# Side-chain swaps in a nanobody designed against TusC

The target was the sulfurtransferase complex subunit TusC from Pseudomonadota.

Target sequence: MSTANTSAVTGSKPGQTAKTTVILFSQPPYDGQSSREAIDVMLSFAAYGQRVQPVFTGNGVFQLVKHQNPAKIGAKSPIKILSAPGLYGIEKVHIDRDSLLARGLTARDIFIDYDEVATSEISTLIHHADQVLIY

Starting nanobody, numbered sequentially along the chain: QVQLAESGGGLVQPGGSLRLSCSASGGFDRIILLGWYRQAPGKQRELVASILFVGGDTTNYADSVKGRFTISRDNVEKRVYLEMNNLKPEDTAVYYCNAVLSGGKYWGQGTQVTVSS

Predicted complex (target, then binder):
């Protein structure tokens, strides 16, 4: 029977907390391959019911900087998908406040809506996550 | 599969100093976050200081130790240190290091720090 059967999707019990995966972006934007892989992993984990928490720190914050090159208007970065509404299971982006300050970046430099967080908040997220992946 | 080893605890007079050390067998270069925690008798284990290895070695401290304790990383010796200065009786506890890697979270066995006259 290959038809959709909604009763087969009831594997989760009410009140059960989904596992949390922190995706920690710490590298500058290279050729986009690492970012594409990260997005594919995030979408896969979210499809399996995990809470996915993307966090940008260090040189990773440069992946979120607005593109200033007019010749690339319309080019799509894999990371831009995180700005789309309705990404079920993928939480709002967190950006390390100290990393932005150290690099002279402010909210107007960032193309995505985000929560700015302190190092203590990042440490708490990492300590409590079921899994941490680095890109 | 990673083992953490603490050292440097002991008995010290109020106002004294100690340096704790944490090393990781086979895993130092893969650490994401290392924290020093402490647990006094009858109390919950609490974070003392942490260092985030990714993103430029950002440090964080509990309010009760700011200005007295310093966490640092030595990449040559593959160790994380907690320099504890101006120690007070309320700093008496077992101190644990905790490391988060992609493959899991690991605790050391702890080292006793006793601050007493």
């Amino acid at each position: 029977m290959s038809t959709a059967n909604t009763s087969a999707v009831t594997g989760s019990k009410p009140g059960q907390t989904a596992k949390t995966t922190v995706i920690l972006f710490s590298q500058p934007p290279y050729d986009g391959q690492s970012s594409r892989e990260a997005i594919d992993v995030m979408l896969s984990f979210a499809a399996y019911g995990q809470r996915v928490q993307p966090v940008f720190t260090g040189n990773g914050v440069f992946q979120l900087v607005k593109h200033q090159n007019p010749a690339k208007i319309g080019a799509k970065s894999p990371i831009k998908i995180l700005s789309a509404p309705g990404l079920y299971g993928i939480e709002k982006v967190h950006i390390d406040r100290d990393s932005l300050l150290a690099r002279g970046l402010t909210a107007r430099d960032i193309f995505i809506d985000y929560d700015e967080v302190a190092t203590s908040e990042i440490s708490t997220l990492i300590h409590h996550a079921d899994q941490v992946l680095i890109y | 599969q990673v083992q953490l080893a603490e050292s440097g605890g002991g008995l010290v007079q109020p106002g004294g100093s100690l340096r704790l050390s944490c090393s990781a067998s086979g895993g130092f270069d893969r650490i994401i976050l290392l924290g020093w925690y402490r647990q006094a008798p009858g109390k919950q284990r609490e974070l003392v200081a942490s260092i985030l290895f990714v993103g430029g070695d950002t440090t964080n401290y509990a309010d009760s130790v700011k200005g007295r304790f310093t966490i640092s990383r030595d990449n040559v010796e593959k160790r994380v240190y907690l320099e504890m200065n101006n120690l007070k009786p309320e700093d008496t506890a077992v101190y644990y290091c905790n490391a988060v890697l992609s493959g899991g979270k690991y605790w050391g066995q702890g080292t006793q720090v006793t601050v007493s006259s």

All structures and effects on binding described here were inferred by computation, and none was measured.

## K105N

The first variant replaced Lys105, in the nanobody's CDR3, with asparagine. The lysine hydrogen-bonded to the backbone of TusC His127 and Ala129. The variant ranked lower than the starting design, which remained the current lead. It could not be placed reliably on the target, perhaps because asparagine was too short to reach those backbone groups.

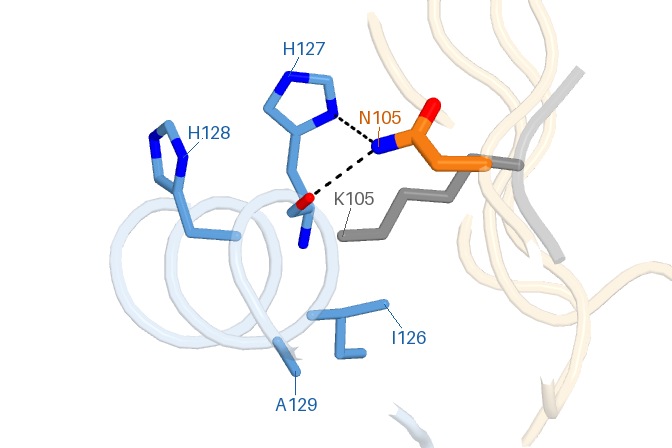
The K105N swap near TusC Ile126, His127, His128 and Ala129, with the old side chain in gray, the new one in orange and target residues in blue. The close-ups each come from a single predicted structure, whose polar contacts are dashed; a bond that most other predictions lack is treated as absent in the text.

## L33I

Leu33 in CDR1, which rested against the target's helical residues Ser123 and Ile126, became isoleucine. Predicted binding was weaker, and the swap was dropped. Ile33 kept both partners, but binder Val54 lost TusC Leu24, while binder Thr58 and Asn60 gained contacts with TusC Asp98 and Thr119, respectively. Branching nearer the backbone may have shifted how the nanobody sat.

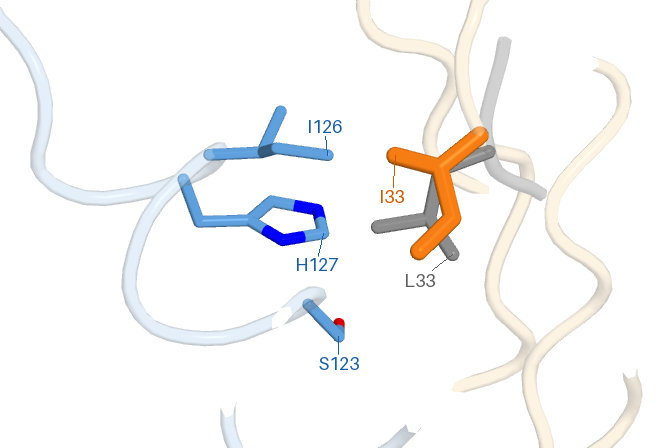
The L33I swap beside TusC Ser123, Ile126 and His127.

## L33I and S102R

L33I was next combined with arginine in place of CDR3 Ser102, which hydrogen-bonded to the backbone of TusC Val132. The pair scored far below the current lead and yielded no dependable model of the complex. Since L33I alone had cost less, arginine probably added to the damage, replacing a compact hydrogen-bonding group with a long, charged one.

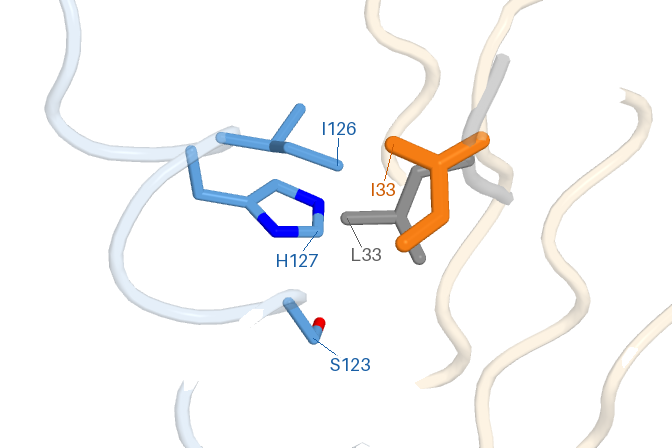
The L33I swap of this pair, with TusC Ser123, Ile126 and His127.

## V100M

Methionine replaced CDR3 Val100, a residue in contact with TusC Ile126. The variant was a far poorer predicted binder and was set aside. Its placement was uncertain, though the longer side chain may have lacked room against the target helix.

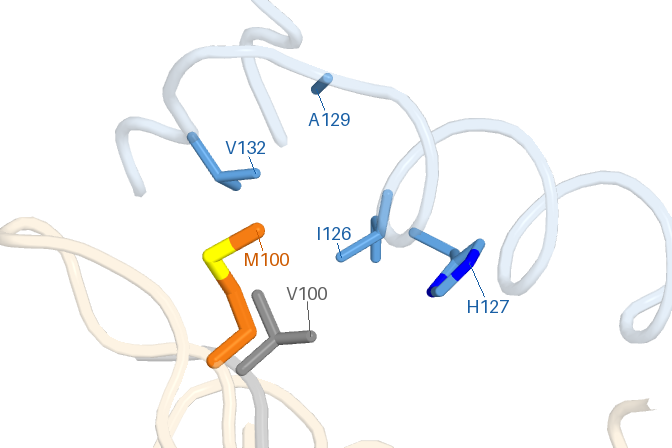
The V100M swap among TusC Ile126, His127, Ala129 and Val132.

## I32N and V54P

This variant put asparagine at Ile32 in CDR1 and proline at Val54 in CDR2. Ile32 had lain against TusC Ile126, Val132 and Ile134, and Val54 against TusC Leu24 and Ile134. The variant ranked far lower than the current lead, with no well-defined binding arrangement. A polar amide on this hydrophobic patch or a proline constraining the loop could each have been responsible.

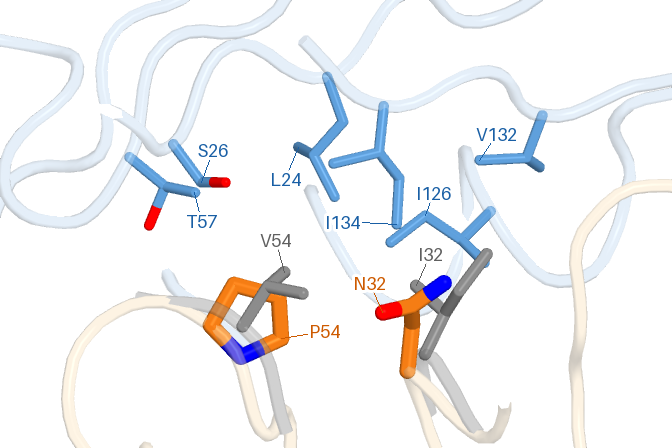
I32N and V54P laid onto the earlier design's pose, with TusC Leu24, Ser26, Thr57, Ile126, Val132 and Ile134.

## S50T and V100T

Threonine replaced both CDR2 Ser50, which grazed TusC Ser123, and CDR3 Val100, which contacted TusC Ile126. This variant was predicted to bind more tightly and became the current lead.

Thr50 lay against TusC Ser123 and hydrogen-bonded to it, while Thr100 kept the Ile126 contact. Elsewhere, binder Asn98 gained a hydrogen bond to TusC His127, framework Trp107 settled against the same histidine, and binder Lys105 added a bond to the backbone of TusC Ile126. Unlike methionine, threonine preserves valine's shape, which may have allowed a closer fit along the helix. This comparison could not credit either swap alone.

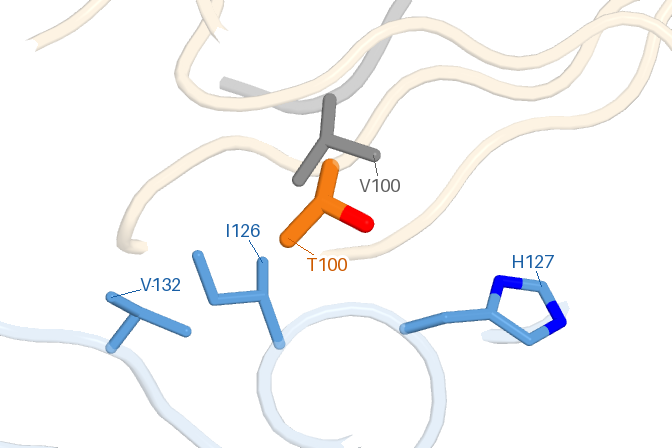
The V100T swap with TusC Ile126, His127 and Val132.

## G104V

Gly104 in CDR3, which had no lasting contact with TusC, was changed to valine. The variant scored below the current lead and was not kept. Val104 did not engage the target either, but binder Ser102 lost its bond to the TusC Val132 backbone, and binder Lys105 lost those to TusC Ile126 and His127. The cost was probably indirect, arising from a disturbed loop.

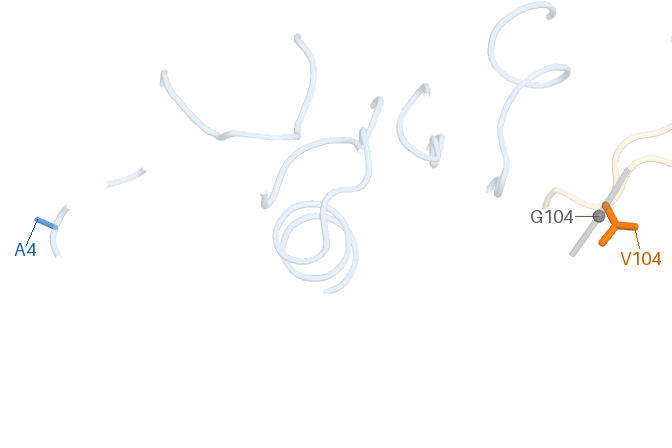
The G104V swap, shown with TusC Ala4.

## T50I

Isoleucine was introduced at binder Thr50, which touched and hydrogen-bonded to TusC Ser123. Predicted binding was far weaker, so threonine stayed. No reliable complex emerged, but a wholly nonpolar side chain may have been a poor neighbor for the serine hydroxyl.

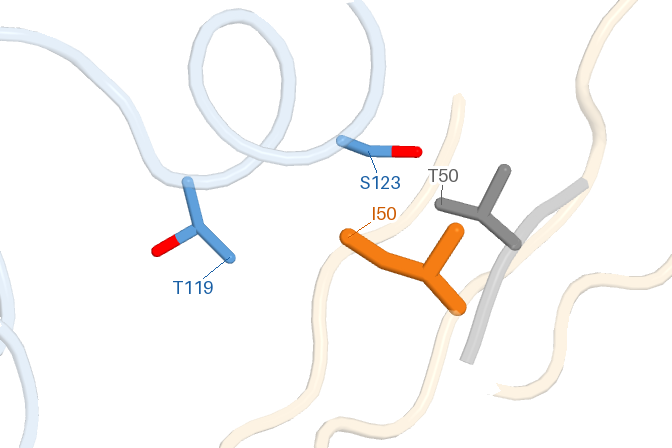
The T50I swap near TusC Thr119 and Ser123.

## G104T

Binder Gly104, still without a steady partner on TusC, was next replaced by threonine. The variant ranked about level with the current lead, and glycine was retained. Thr104 found no partner of its own. Binder Leu33 lost contact with TusC His127 and binder Lys105 lost its bond to TusC Ile126, while binder Ser102 gained a backbone-to-backbone bond with TusC Val132. Keeping Ser102 attached may explain why threonine was tolerated where the similarly shaped valine was not.

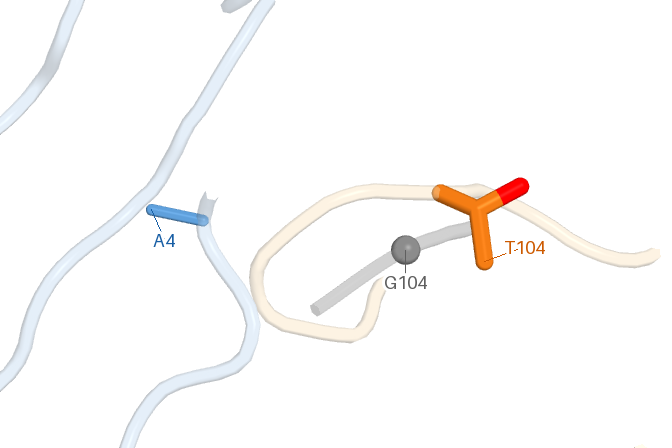
The G104T swap, shown with TusC Ala4.

## T58A

Thr58 in CDR2, which leaned on TusC Thr119, was shortened to alanine. The variant ranked higher and was carried forward as the current lead. Ala58 only brushed Thr119 and no other contact changed, so the contacts did not explain the gain.

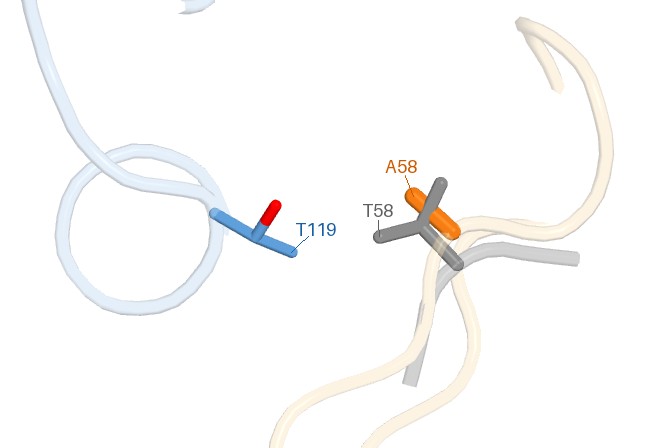
The T58A swap beside TusC Thr119.

## R30N and T50S

Asparagine replaced CDR1 Arg30, which had no persistent target contact, and serine was restored at binder Thr50, the partner of TusC Ser123. Predicted binding was essentially unchanged, and neither swap was adopted. Asn30 also lacked a steady partner, while Ser50 kept the hydrogen bond but lost the packing. Threonine's extra methyl group thus seemed dispensable, hinting that V100T had mattered more in the earlier pair, although R30N clouded the comparison.

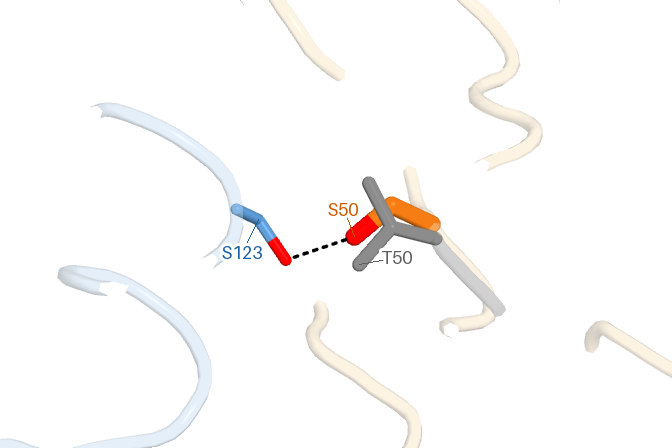
The T50S swap beside TusC Ser123.

## I32M and K105W

Binder Ile32, seated on TusC Ile126, Val132 and Ile134, became methionine, and binder Lys105 became tryptophan. The lysine had lain along TusC His127 and bonded to the target backbone at Ile126, His127 and Ala129. The variant scored far below the current lead, and its position on TusC was unresolved. Losing the lysine's amino group was a plausible cause, given K105N, but I32M may also have contributed.

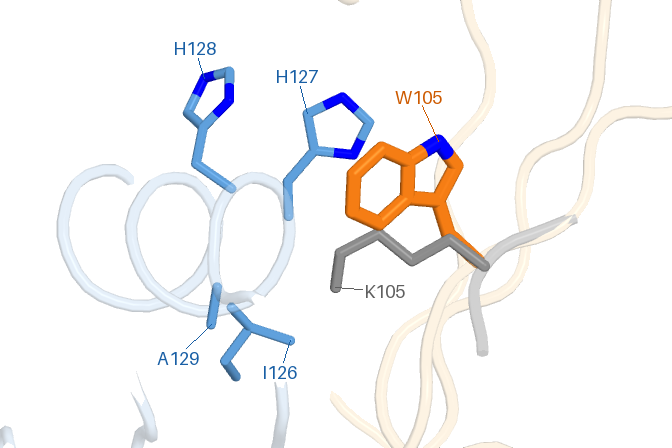
K105W laid onto the earlier design's pose, with TusC Ile126, His127, His128 and Ala129.

## G55V

Valine replaced CDR2 Gly55, which made only glancing contact with TusC Ser26, Thr57 and Gly58. The variant scored about the same as the current lead and was not taken up. Val55 met TusC Thr57, and binder Ala58 closed onto TusC Thr119. These gains may have been offset as binder Thr50 lost its bond and packing with TusC Ser123, and binder Lys105 its packing with TusC His127.

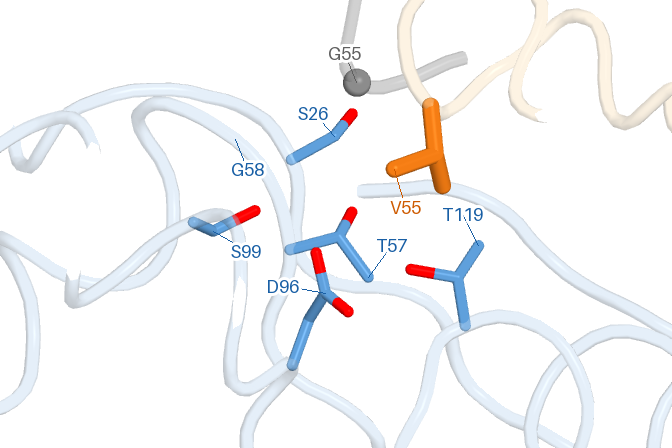
The G55V swap with TusC Ser26, Thr57, Gly58, Asp96, Ser99 and Thr119.

## G55S

The same lightly engaged Gly55 of the binder was then changed to serine. This was a better predicted binder and became the current lead. Ser55 sat against TusC Thr57 and hydrogen-bonded to TusC Thr57, Asp96 and Ser99, while binder Thr100 gained contact with TusC Val132. Binder Thr50 and Lys105 lost the same contacts as with valine, so the advantage probably came from a small hydroxyl-bearing side chain satisfying this polar site.

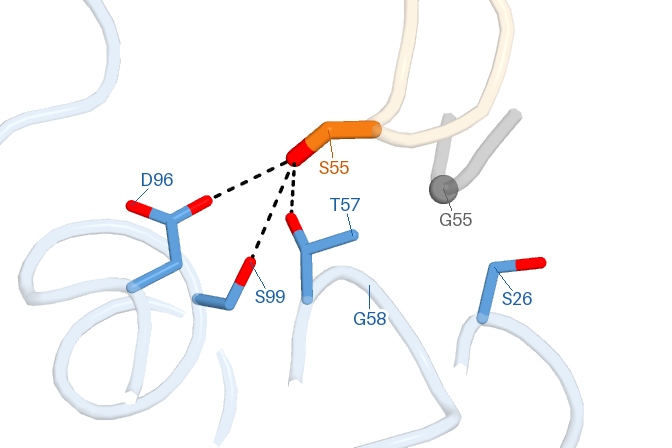
The G55S swap with TusC Ser26, Thr57, Gly58, Asp96 and Ser99.

## T50H

Binder Thr50, by now only skimming TusC Ser123, was replaced with histidine. The ranking hardly moved, and threonine was kept. His50 made fuller contact with Ser123 without evident benefit. Its tolerance suggested that isoleucine had suffered from its nonpolar character or shape more than its size, although the two were tested in different backgrounds.

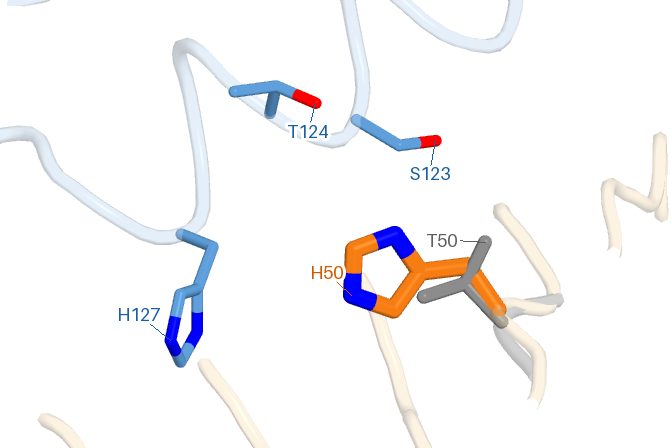
The T50H swap near TusC Ser123, Thr124 and His127.

## K105V

Valine took the place of binder Lys105, which still bonded to the backbone of TusC Ile126, His127 and Ala129. The variant was predicted to bind far more weakly and was discarded. No trustworthy complex was obtained. Valine has neither lysine's reach nor a side-chain hydrogen-bond donor, and every replacement tried here lacked the flexible, charged arm that probably suited the end of this helix.

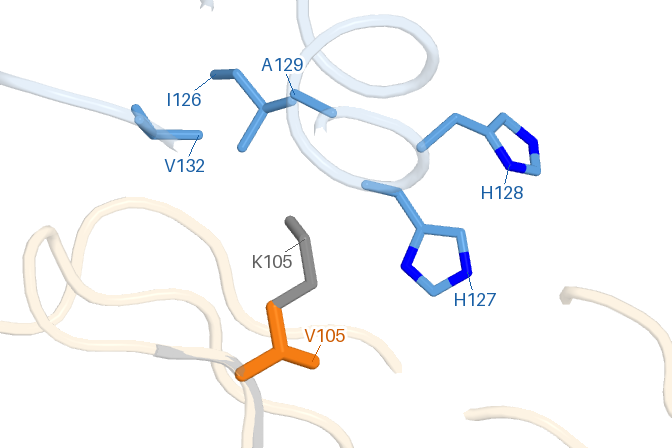
K105V laid onto the earlier design's pose, with TusC Ile126, His127, His128, Ala129 and Val132.

## S50T, G55S, T58A and V100T together

The best design overall carried these four swaps. It ranked far higher than the starting nanobody, and its interface was predicted with confidence.

Final sequence: QVQLAESGGGLVQPGGSLRLSCSASGGFDRIILLGWYRQAPGKQRELVATILFVSGDATNYADSVKGRFTISRDNVEKRVYLEMNNLKPEDTAVYYCNATLSGGKYWGQGTQVTVSS

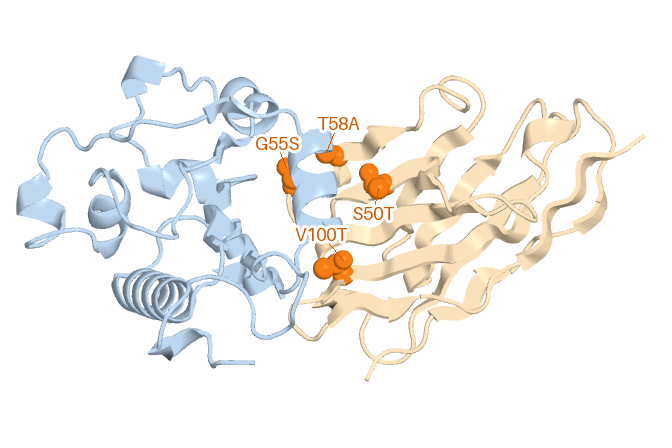
The whole final complex, with TusC in pale blue, the nanobody in pale orange and the side chains that differ from the start as orange spheres.

The predictions favored a binder that covered TusC's hydrophobic patch with aliphatic side chains. In the final model, binder Ile32 lay on target Ile126, Val132 and Ile134, binder Leu33 on target Ser123, Ile126 and His127, and binder Val54 on target Leu24 and Ser26. A compact residue suited position 100, where threonine met TusC Ile126 and Val132.

Around this core, the predictions favored well-placed hydrogen bonds: lysine at 105 for the target backbone at the helix end, serine at 102 for the TusC Val132 backbone, and serine at 55 for TusC Thr57, Asp96 and Ser99. Binder Tyr37, Asn98 and Trp107 gathered around TusC His127, while binder Ala58 and Asn60 rested on TusC Thr119 and Ser120. Alanine was preferred to threonine at 58, and position 50 accepted several polar residues.

The predictions disfavored replacing binder Lys105, or placing methionine at 100, isoleucine at 33 or 50, or valine at 104. Arginine at 102 and the swaps at Ile32 and Val54 also appeared best avoided, though they were seen only in paired variants.